# Nanobody substitutions against a Xanthomonadales DUF4279 protein

A binder at this site had to cover a few nonpolar side chains while accommodating the polar and charged groups around them. The target, a DUF4279 domain-containing protein from Xanthomonadales (possibly one domain of a longer chain), presented a largely helical surface on which leucine and alanine lay among glutamines, serines and an aspartate. Burying such polar groups is costly unless the binder replaces the hydrogen bonds they make with water.

Target sequence: MTAVMKRKVVSLTFRGFEIDPCQVEALLGVSASSVGRRGSPVKPGVETVLLRSFAKFAIELDAGCRLDEVVPSLLNRLGGVEKISQVRDAVSPEFFELDITWPVKWSDEQEGGFFPTHVIADLFHLKCALSFGFV

Starting nanobody (VHH): EVQLVESGGGLVQAGGSLGLSCSASGLTASIILTGWYRQAPGKQREFVARININGITKYADTVKGRFTISRDNAKNTVYLQMNSLKPEDTAVYYCSSLSLKANHYWGQGTLVTVSS

The predicted pose of the binder on its target:
């Protein structure tokens, strides 16, 4: 089987809120990459249901794109730090996370990333947790 | 539609207190965030405080500890209690709200003047 090269994915997720996920999309003016509604099946045909609604806004990194470039791009796509902060306060999610999915198992290159101080400052002002997944 | 009307502005001595009210009318059930902004002459409008439908609040650093935002859902009214007022608090104070459909509403503003 030929391995498919996975891309790095950066996402901002609202999770654990009472309004419908489509209302989070409306408040931001941006369509989510995926949504889930509390009480819906985790996937079709299973009895396990989602315990929390979520709205995920993701961007995939092309080869040659750097993490320090893409995070500001995602934040700008969502309307910038002040707009995101206002929407977070309105939605009041239990969890608010920037998640980075970093595919390392199928790469023979050494890879690294960094956050410039201005990116760290933006995440701090958003009160957003940072989550890493190396796959 | 939602209409917002501010009241309670006026002249007060430094160190004094003043309470502002923001009354909402119309389709108010859709409001999910209400806040106060202020604009001093020659300056840009700045955030003061906000409160969501769950009662969670946020304050600007310049007013934290002196100002308190609160909500009376039965009256569709949001209050801003301003204590320990300083001359730099002089501004027109605007009420603003955000609806579930992402509509923003603004009141006409109420003037607060803090004299030395």
């Amino acid at each position: 089987m030929t391995a498919v090269m996975k891309r790095k994915v950066v996402s901002l997720t609202f999770r654990g809120f009472e309004i419908d996920p489509c209302q989070v999309e409306a408040l931001l003016g941006v369509s989510a990459s995926s949504v889930g509604r509390r009480g819906s099946p985790v996937k079709p045909g299973v009895e396990t249901v989602l315990l929390r609604s979520f709205a995920k806004f993701a961007i995939e990194l092309d080869a040659g794109c750097r993490l320090d470039e893409v995070v500001p791009s995602l934040l700008n796509r969502l309307g910038g730090v002040e707009k995101i902060s206002q929407v977070r306060d309105a939605v009041s999610p239990e969890f608010f996370e920037l998640d980075i999915t970093w595919p390392v198992k199928w790469s023979d290159e050494q890879e690294g990333g960094f956050f410039p101080t201005h990116v760290i400052a933006d995440l701090f002002h958003l009160k957003c947790a940072l989550s890493f997944g190396f796959v | 539609e939602v209409q917002l009307v501010e009241s309670g502005g006026g002249l007060v001595q430094a160190g004094g207190s003043l309470g502002l009210s923001c009354s909402a009318s119309g389709l108010t059930a859709s409001i999910i965030l209400t806040g106060w902004y202020r604009q001093a002459p020659g300056k840009q409008r700045e955030f003061v405080a906000r409160i969501n439908i769950n009662g969670i609040t946020k304050y600007a650093d310049t007013v934290k500890g002196r100002f308190t935002i609160s909500r009376d859902n039965a009256k569709n009214t949001v209050y801003l209690q301003m204590n320990s007022l300083k001359p730099e608090d002089t501004a027109v104070y605007y009420c603003s709200s955000l609806s579930l459909k992402a509509n923003h509403y603004w009141g006409q503003g109420t003037l607060v003047t803090v004299s030395s």

Residues are numbered sequentially along each chain, not by an antibody scheme. All structures and binding changes described here were predicted by computation, and none was observed experimentally.

In the starting design, CDR1 residue I32 rested on target L27 and A90, and L33 on target Q86, D89 and A90. From CDR2, R50 formed a salt bridge with target D89, R50 and K58 hydrogen-bonded to target S85, and N52 to the backbone of target D89. CDR3 residues L98, L100 and A102 together covered target I19, Q23, L27 and Q86. Each trial altered the nanobody and was compared with the reference, the best design up to that point.

## Trial 1: H104W

H104W lowered predicted affinity. The CDR3 histidine had only grazed target Q86, and with the larger tryptophan the complex could not be placed reliably. So marginal a contact did not explain the loss, and the starting design remained the reference.

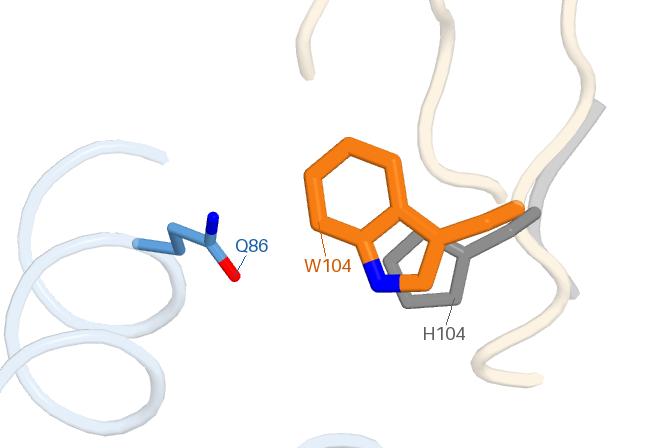
H104W and target Q86, with the old side chain in gray, the new one in orange and the target in blue. The close-ups each come from a single predicted structure, whose polar contacts are dashed; the description keeps to bonds found in a majority of the models.

## Trial 2: N52I

With N52I in CDR2, computed binding went down and the binding mode became uncertain. The asparagine had hydrogen-bonded to the backbone of target D89. An isoleucine side chain cannot make that bond, which probably left a backbone group without its partner. N52 was retained.

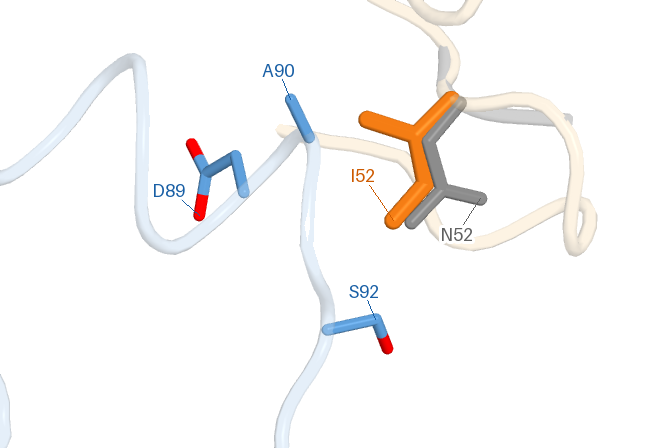
N52I with target D89, A90 and S92.

## Trial 3: S99A

Predicted affinity was lower for S99A, which was set aside. This CDR3 serine had barely reached target L27, and the variant gave no dependable complex. The contacts offered no clear reason why removing the hydroxyl should matter.

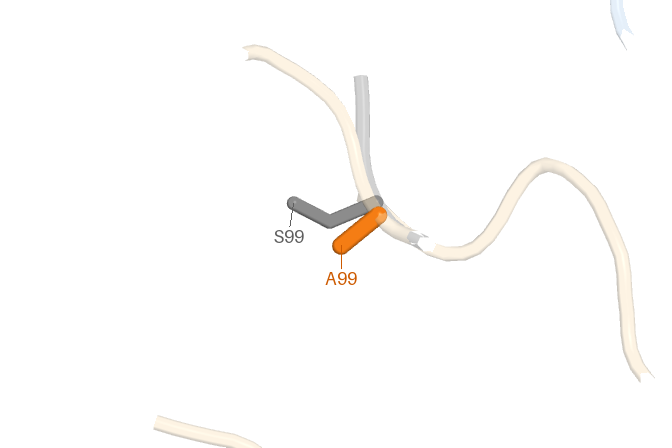
S99A, with no target residue near enough to show.

## Trial 4: I32L

I32L raised predicted affinity and became the reference. Like the isoleucine, the CDR1 leucine lay against target L27 and A90. Elsewhere, nanobody N54 gained a hydrogen bond to target S92, and nanobody A102 reached target A26. Leucine is the same size as isoleucine but branches farther from the backbone, so the gain probably reflected a better fit of shape that let the other loops settle closer.

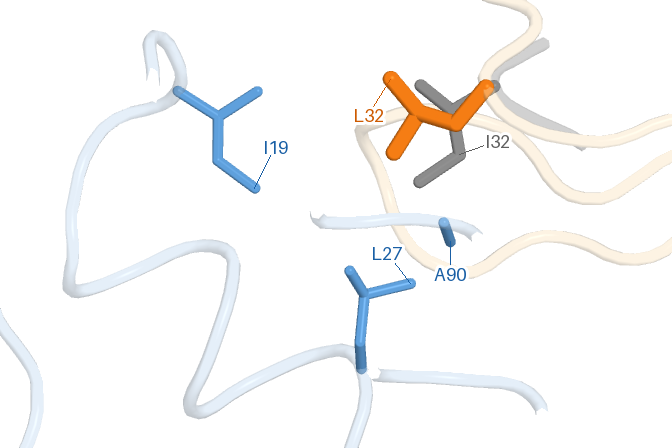
I32L with target I19, L27 and A90.

## Trial 5: N54R/K58L/S99A

Computed binding went up sharply with N54R/K58L/S99A, and all three substitutions were carried forward. In CDR2, R54 lay against target S92 in place of the asparagine's hydrogen bond. L58 gave up the lysine's bond to target S85 and only brushed S85 and D89. In CDR3, A99 stayed at the margin of target L27, while K101 gained a backbone hydrogen bond with target Q23 and A102 lost touch with target A26.

The two CDR2 side-chain hydrogen bonds were evidently dispensable here. Arginine may have suited the loop containing target E18 and S92, but no substitution could be credited individually. S99A, unfavorable alone, was at least tolerated in this setting.

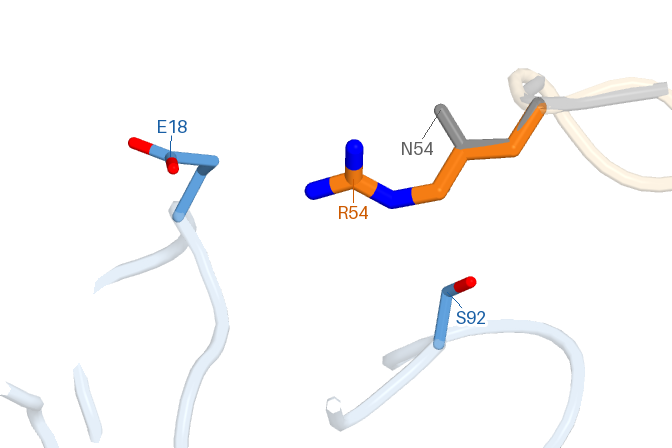
N54R with target E18 and S92.

## Trial 6: K101S

K101S left predicted affinity essentially unchanged and was not adopted. The backbone hydrogen bond with target Q23 disappeared, and the CDR3 serine made no persistent contact. Neither that bond nor the lysine's charge appeared to contribute much.

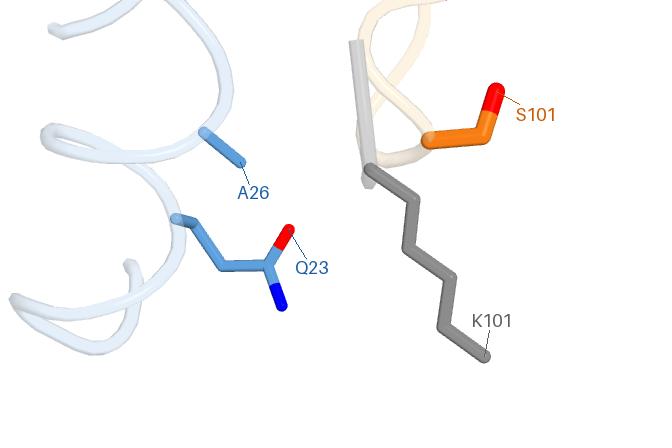
K101S with target Q23 and A26.

## Trial 7: L32F/L33F/L98V

Predicted affinity was far lower with L32F/L33F/L98V, and the reference stood. These leucines had formed the nonpolar center of the interface: L32 on target I19, L27 and A90, L33 on target Q86, D89 and A90, and L98 on target L27 and Q86. No credible arrangement emerged for the variant. Two rigid rings may have crowded CDR1, or the shorter valine may have left a gap under CDR3.

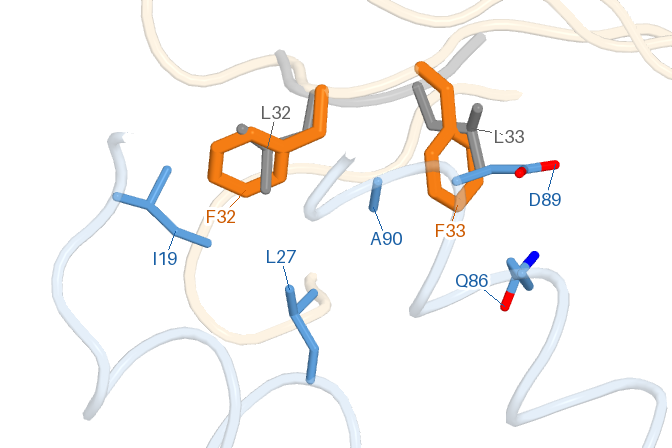
L32F and L33F with target I19, L27, Q86, D89 and A90.

## Trial 8: L33Y/I56A/L98I

For L33Y/I56A/L98I, computed binding went down steeply, and the variant was dropped without a well-defined complex. Tyrosine added bulk and a hydroxyl where L33 had fitted against the helix bearing target Q86, D89 and A90. Isoleucine altered the branching that L98 had presented to target L27. Either seemed a likelier cause than trimming I56, a CDR2 residue that scarcely met target S92, though the effects were not separated.

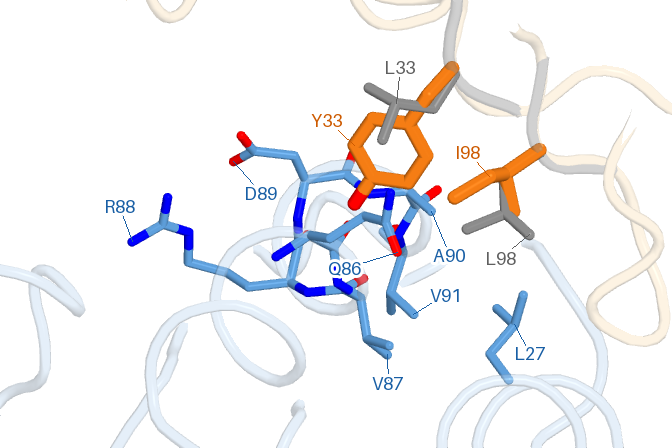
L33Y and L98I with target L27 and Q86 through V91.

## Trial 9: R50S/L98F/A102V

R50S/L98F/A102V gave a much lower predicted affinity and was discarded. R50 had bonded to both the side chain and backbone of target S85, lain along Q86 and paired with D89, despite the like charge of target R88 nearby. Serine lacks the reach and charge for this role. The other substitutions enlarged two residues resting on target L27, so lost polar bonds and crowding could both have contributed to the unresolved binding mode.

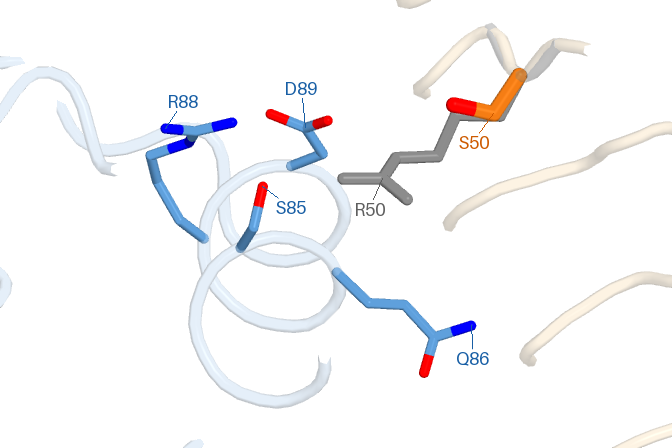
R50S with target S85, Q86, R88 and D89.

## Trial 10: R50K/R54F/L100P

Computed binding went down markedly with R50K/R54F/L100P, leaving the reference in place. Lysine kept the charge facing target D89 but lacks arginine's broad hydrogen-bonding group. Phenylalanine removed the charge beside target S92, and proline constrained CDR3 where L100 had covered target I19 and Q23. The variant's position was uncertain, and the trial could not show whether lysine alone would serve.

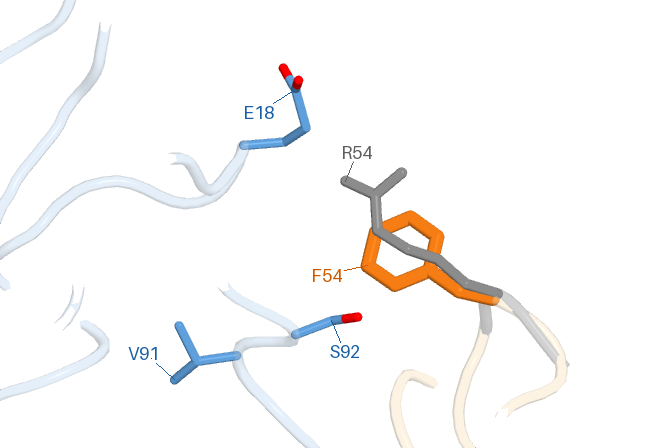
R54F with target E18, V91 and S92.

## Trial 11: T28V

Predicted affinity held steady with T28V, which was not taken forward. Neither residue at this CDR1 position made lasting contact with the target, consistent with the small effect of exchanging a hydroxyl for a methyl group.

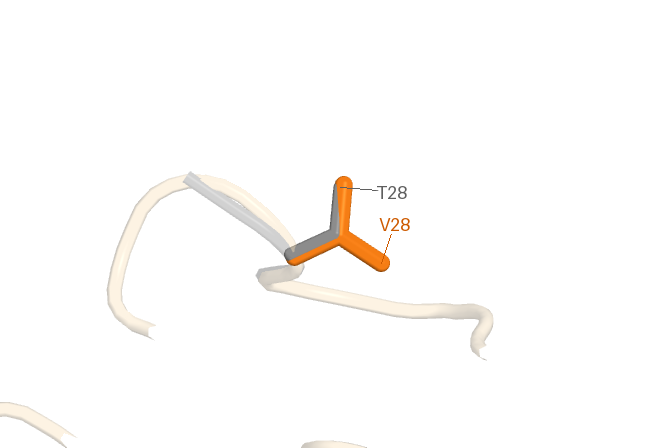
T28V, with no target residue within the close-up.

## Trial 12: L33M/L58Y/L100Y

With L33M/L58Y/L100Y, predicted affinity was substantially lower, and the reference was kept. Flexible methionine replaced the leucine on target Q86, D89 and A90. Tyrosines replaced one leucine at the fringe of target S85 and D89 and another on target I19 and Q23. No trustworthy complex resulted, possibly because of looser packing or excess bulk.

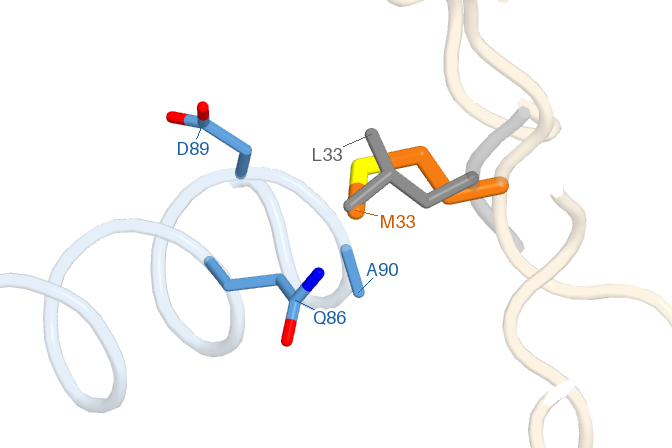
L33M with target Q86, D89 and A90.

## Trial 13: A29S

A29S sent computed binding far down and was rejected. Neither alanine nor serine touched the target consistently, so the contacts did not account for the result. The hydroxyl might have disturbed the CDR1 conformation that positions nanobody L32 and L33.

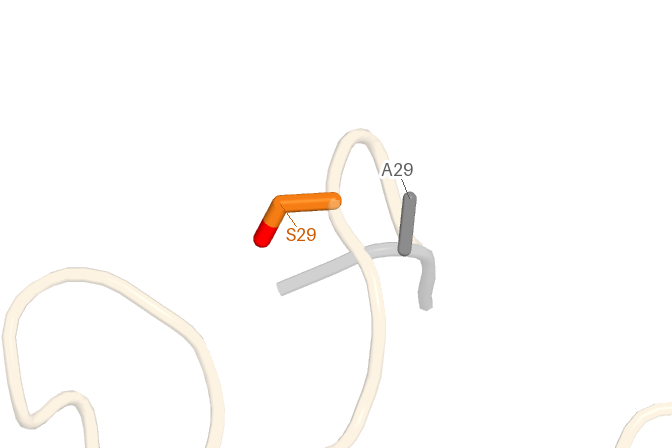
A29S, with no target residue close enough to draw.

## Trial 14: R50F/I56V/L58I

Predicted affinity was considerably lower for R50F/I56V/L58I, which had no reliable placement and was not kept. Phenylalanine could supply neither the salt bridge to target D89 nor the hydrogen bonds to target S85. This was the most plausible cause, because the other two substitutions were conservative and affected CDR2 residues that hardly touched the target.

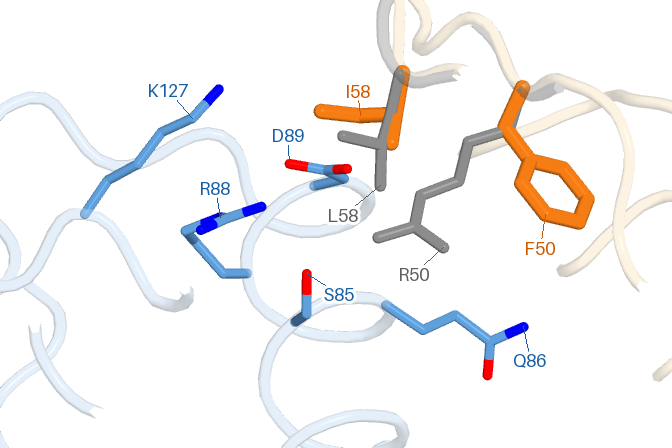
R50F and L58I with target S85, Q86, R88, D89 and K127.

## Trial 15: N52Y/R54Y/L98Y

N52Y/R54Y/L98Y drove computed binding down by a wide margin, and the reference was unchanged. The compact N52 had linked the backbone of target D89 with target S92, R54 had rested on S92, and L98 on target L27 and Q86. The variant's orientation was unresolved. Tyrosine can form hydrogen bonds, but its hydroxyl lies much farther out than asparagine's amide, and the three rings may have been hard to accommodate.

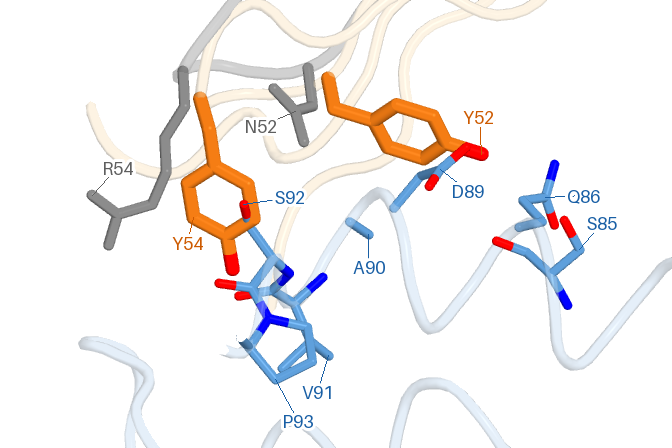
N52Y and R54Y with target residues including D89, A90, V91 and S92.

## Trial 16: L32I/R54N/K101R

Predicted affinity was much lower after L32I/R54N/K101R, and the variant, which lacked a convincing complex, was dropped. It restored the starting residues facing target L27 and A90 (position 32) and target S92 (position 54), and enlarged the basic residue near target Q23. The loss was consistent with a preference for L32 and R54, although a penalty from R101 could not be excluded.

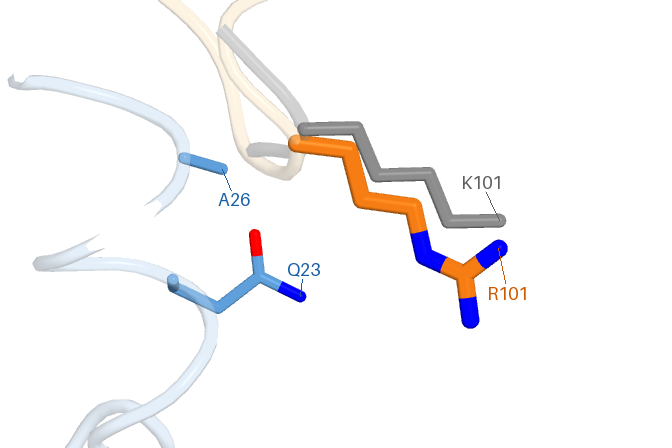
K101R with target Q23 and A26.

## Trial 17: R50H/L98F/H104S

Under R50H/L98F/H104S, computed binding went down heavily, so the reference stayed. Histidine is shorter than arginine and mostly neutral, making it a doubtful partner for target D89. Phenylalanine added bulk against target L27 and Q86, while serine replaced a histidine that only skimmed Q86. With no settled binding mode, their shares of the loss remained unknown.

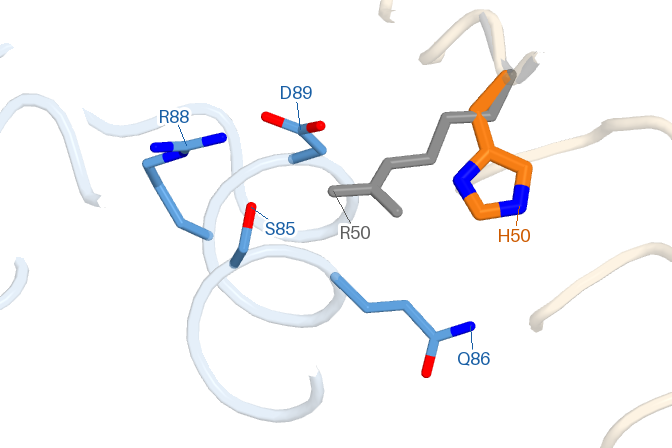
R50H with target S85, Q86, R88 and D89.

## Trial 18: T28V/K101S/H104W

T28V/K101S/H104W raised predicted affinity and became the reference. V28 made no steady contact, and S101 again gave up the backbone bond with target Q23. W104 lay against target Q86, which the histidine had only grazed, while nanobody L98 lost its contact with that glutamine.

A broad indole ring can cover a glutamine side chain well, and the other two substitutions had each been neutral alone. H104W was not tested singly on this reference, however, and had lowered predicted affinity in the starting design. Any benefit from it therefore seemed to depend on the surrounding sequence.

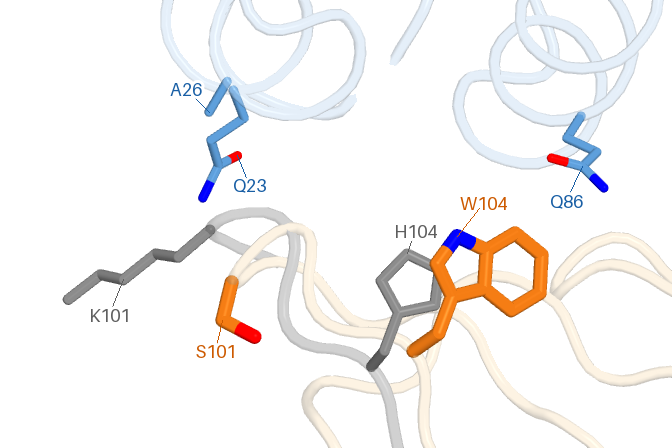
K101S and H104W with target Q23, A26 and Q86.

## Final design and site preferences

The best design came from trial 18 and carried T28V/I32L/N54R/K58L/S99A/K101S/H104W. Its predicted affinity was far higher than that of the starting nanobody, and its interface was modelled with moderate confidence. In this complex, nanobody R54 also formed a salt bridge with target E18 and a hydrogen bond to the backbone of target S92.

Final sequence: EVQLVESGGGLVQAGGSLGLSCSASGLVASILLTGWYRQAPGKQREFVARINIRGITLYADTVKGRFTISRDNAKNTVYLQMNSLKPEDTAVYYCSSLALSANWYWGQGTLVTVSS

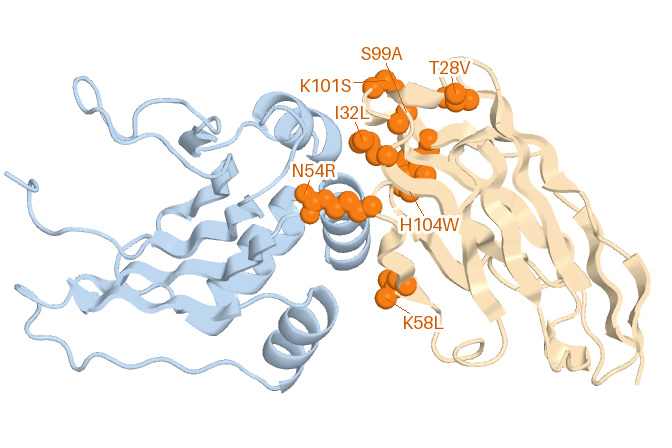
The final complex, with the target in pale blue, the nanobody in pale orange and the side chains that differ from the start as orange spheres.

The predictions favored a close-fitting aliphatic center: nanobody L32, L33, L98, L100 and A102 over target I19, Q23, L27, Q86 and A90, with leucine preferred to isoleucine at position 32. Beside it they favored polar side chains of matching reach: R50 for target S85 and D89, N52 for the D89 backbone and S92, and R54 for target E18 and S92. Tryptophan at position 104 suited target Q86 only in the later sequence, while positions 28 and 101 tolerated the single substitutions tested.

The predictions argued against isoleucine at position 52 and serine at position 29. They also disfavored every variant that replaced R50 or put an aromatic ring in place of a central leucine, although those substitutions were only tested in combination with others.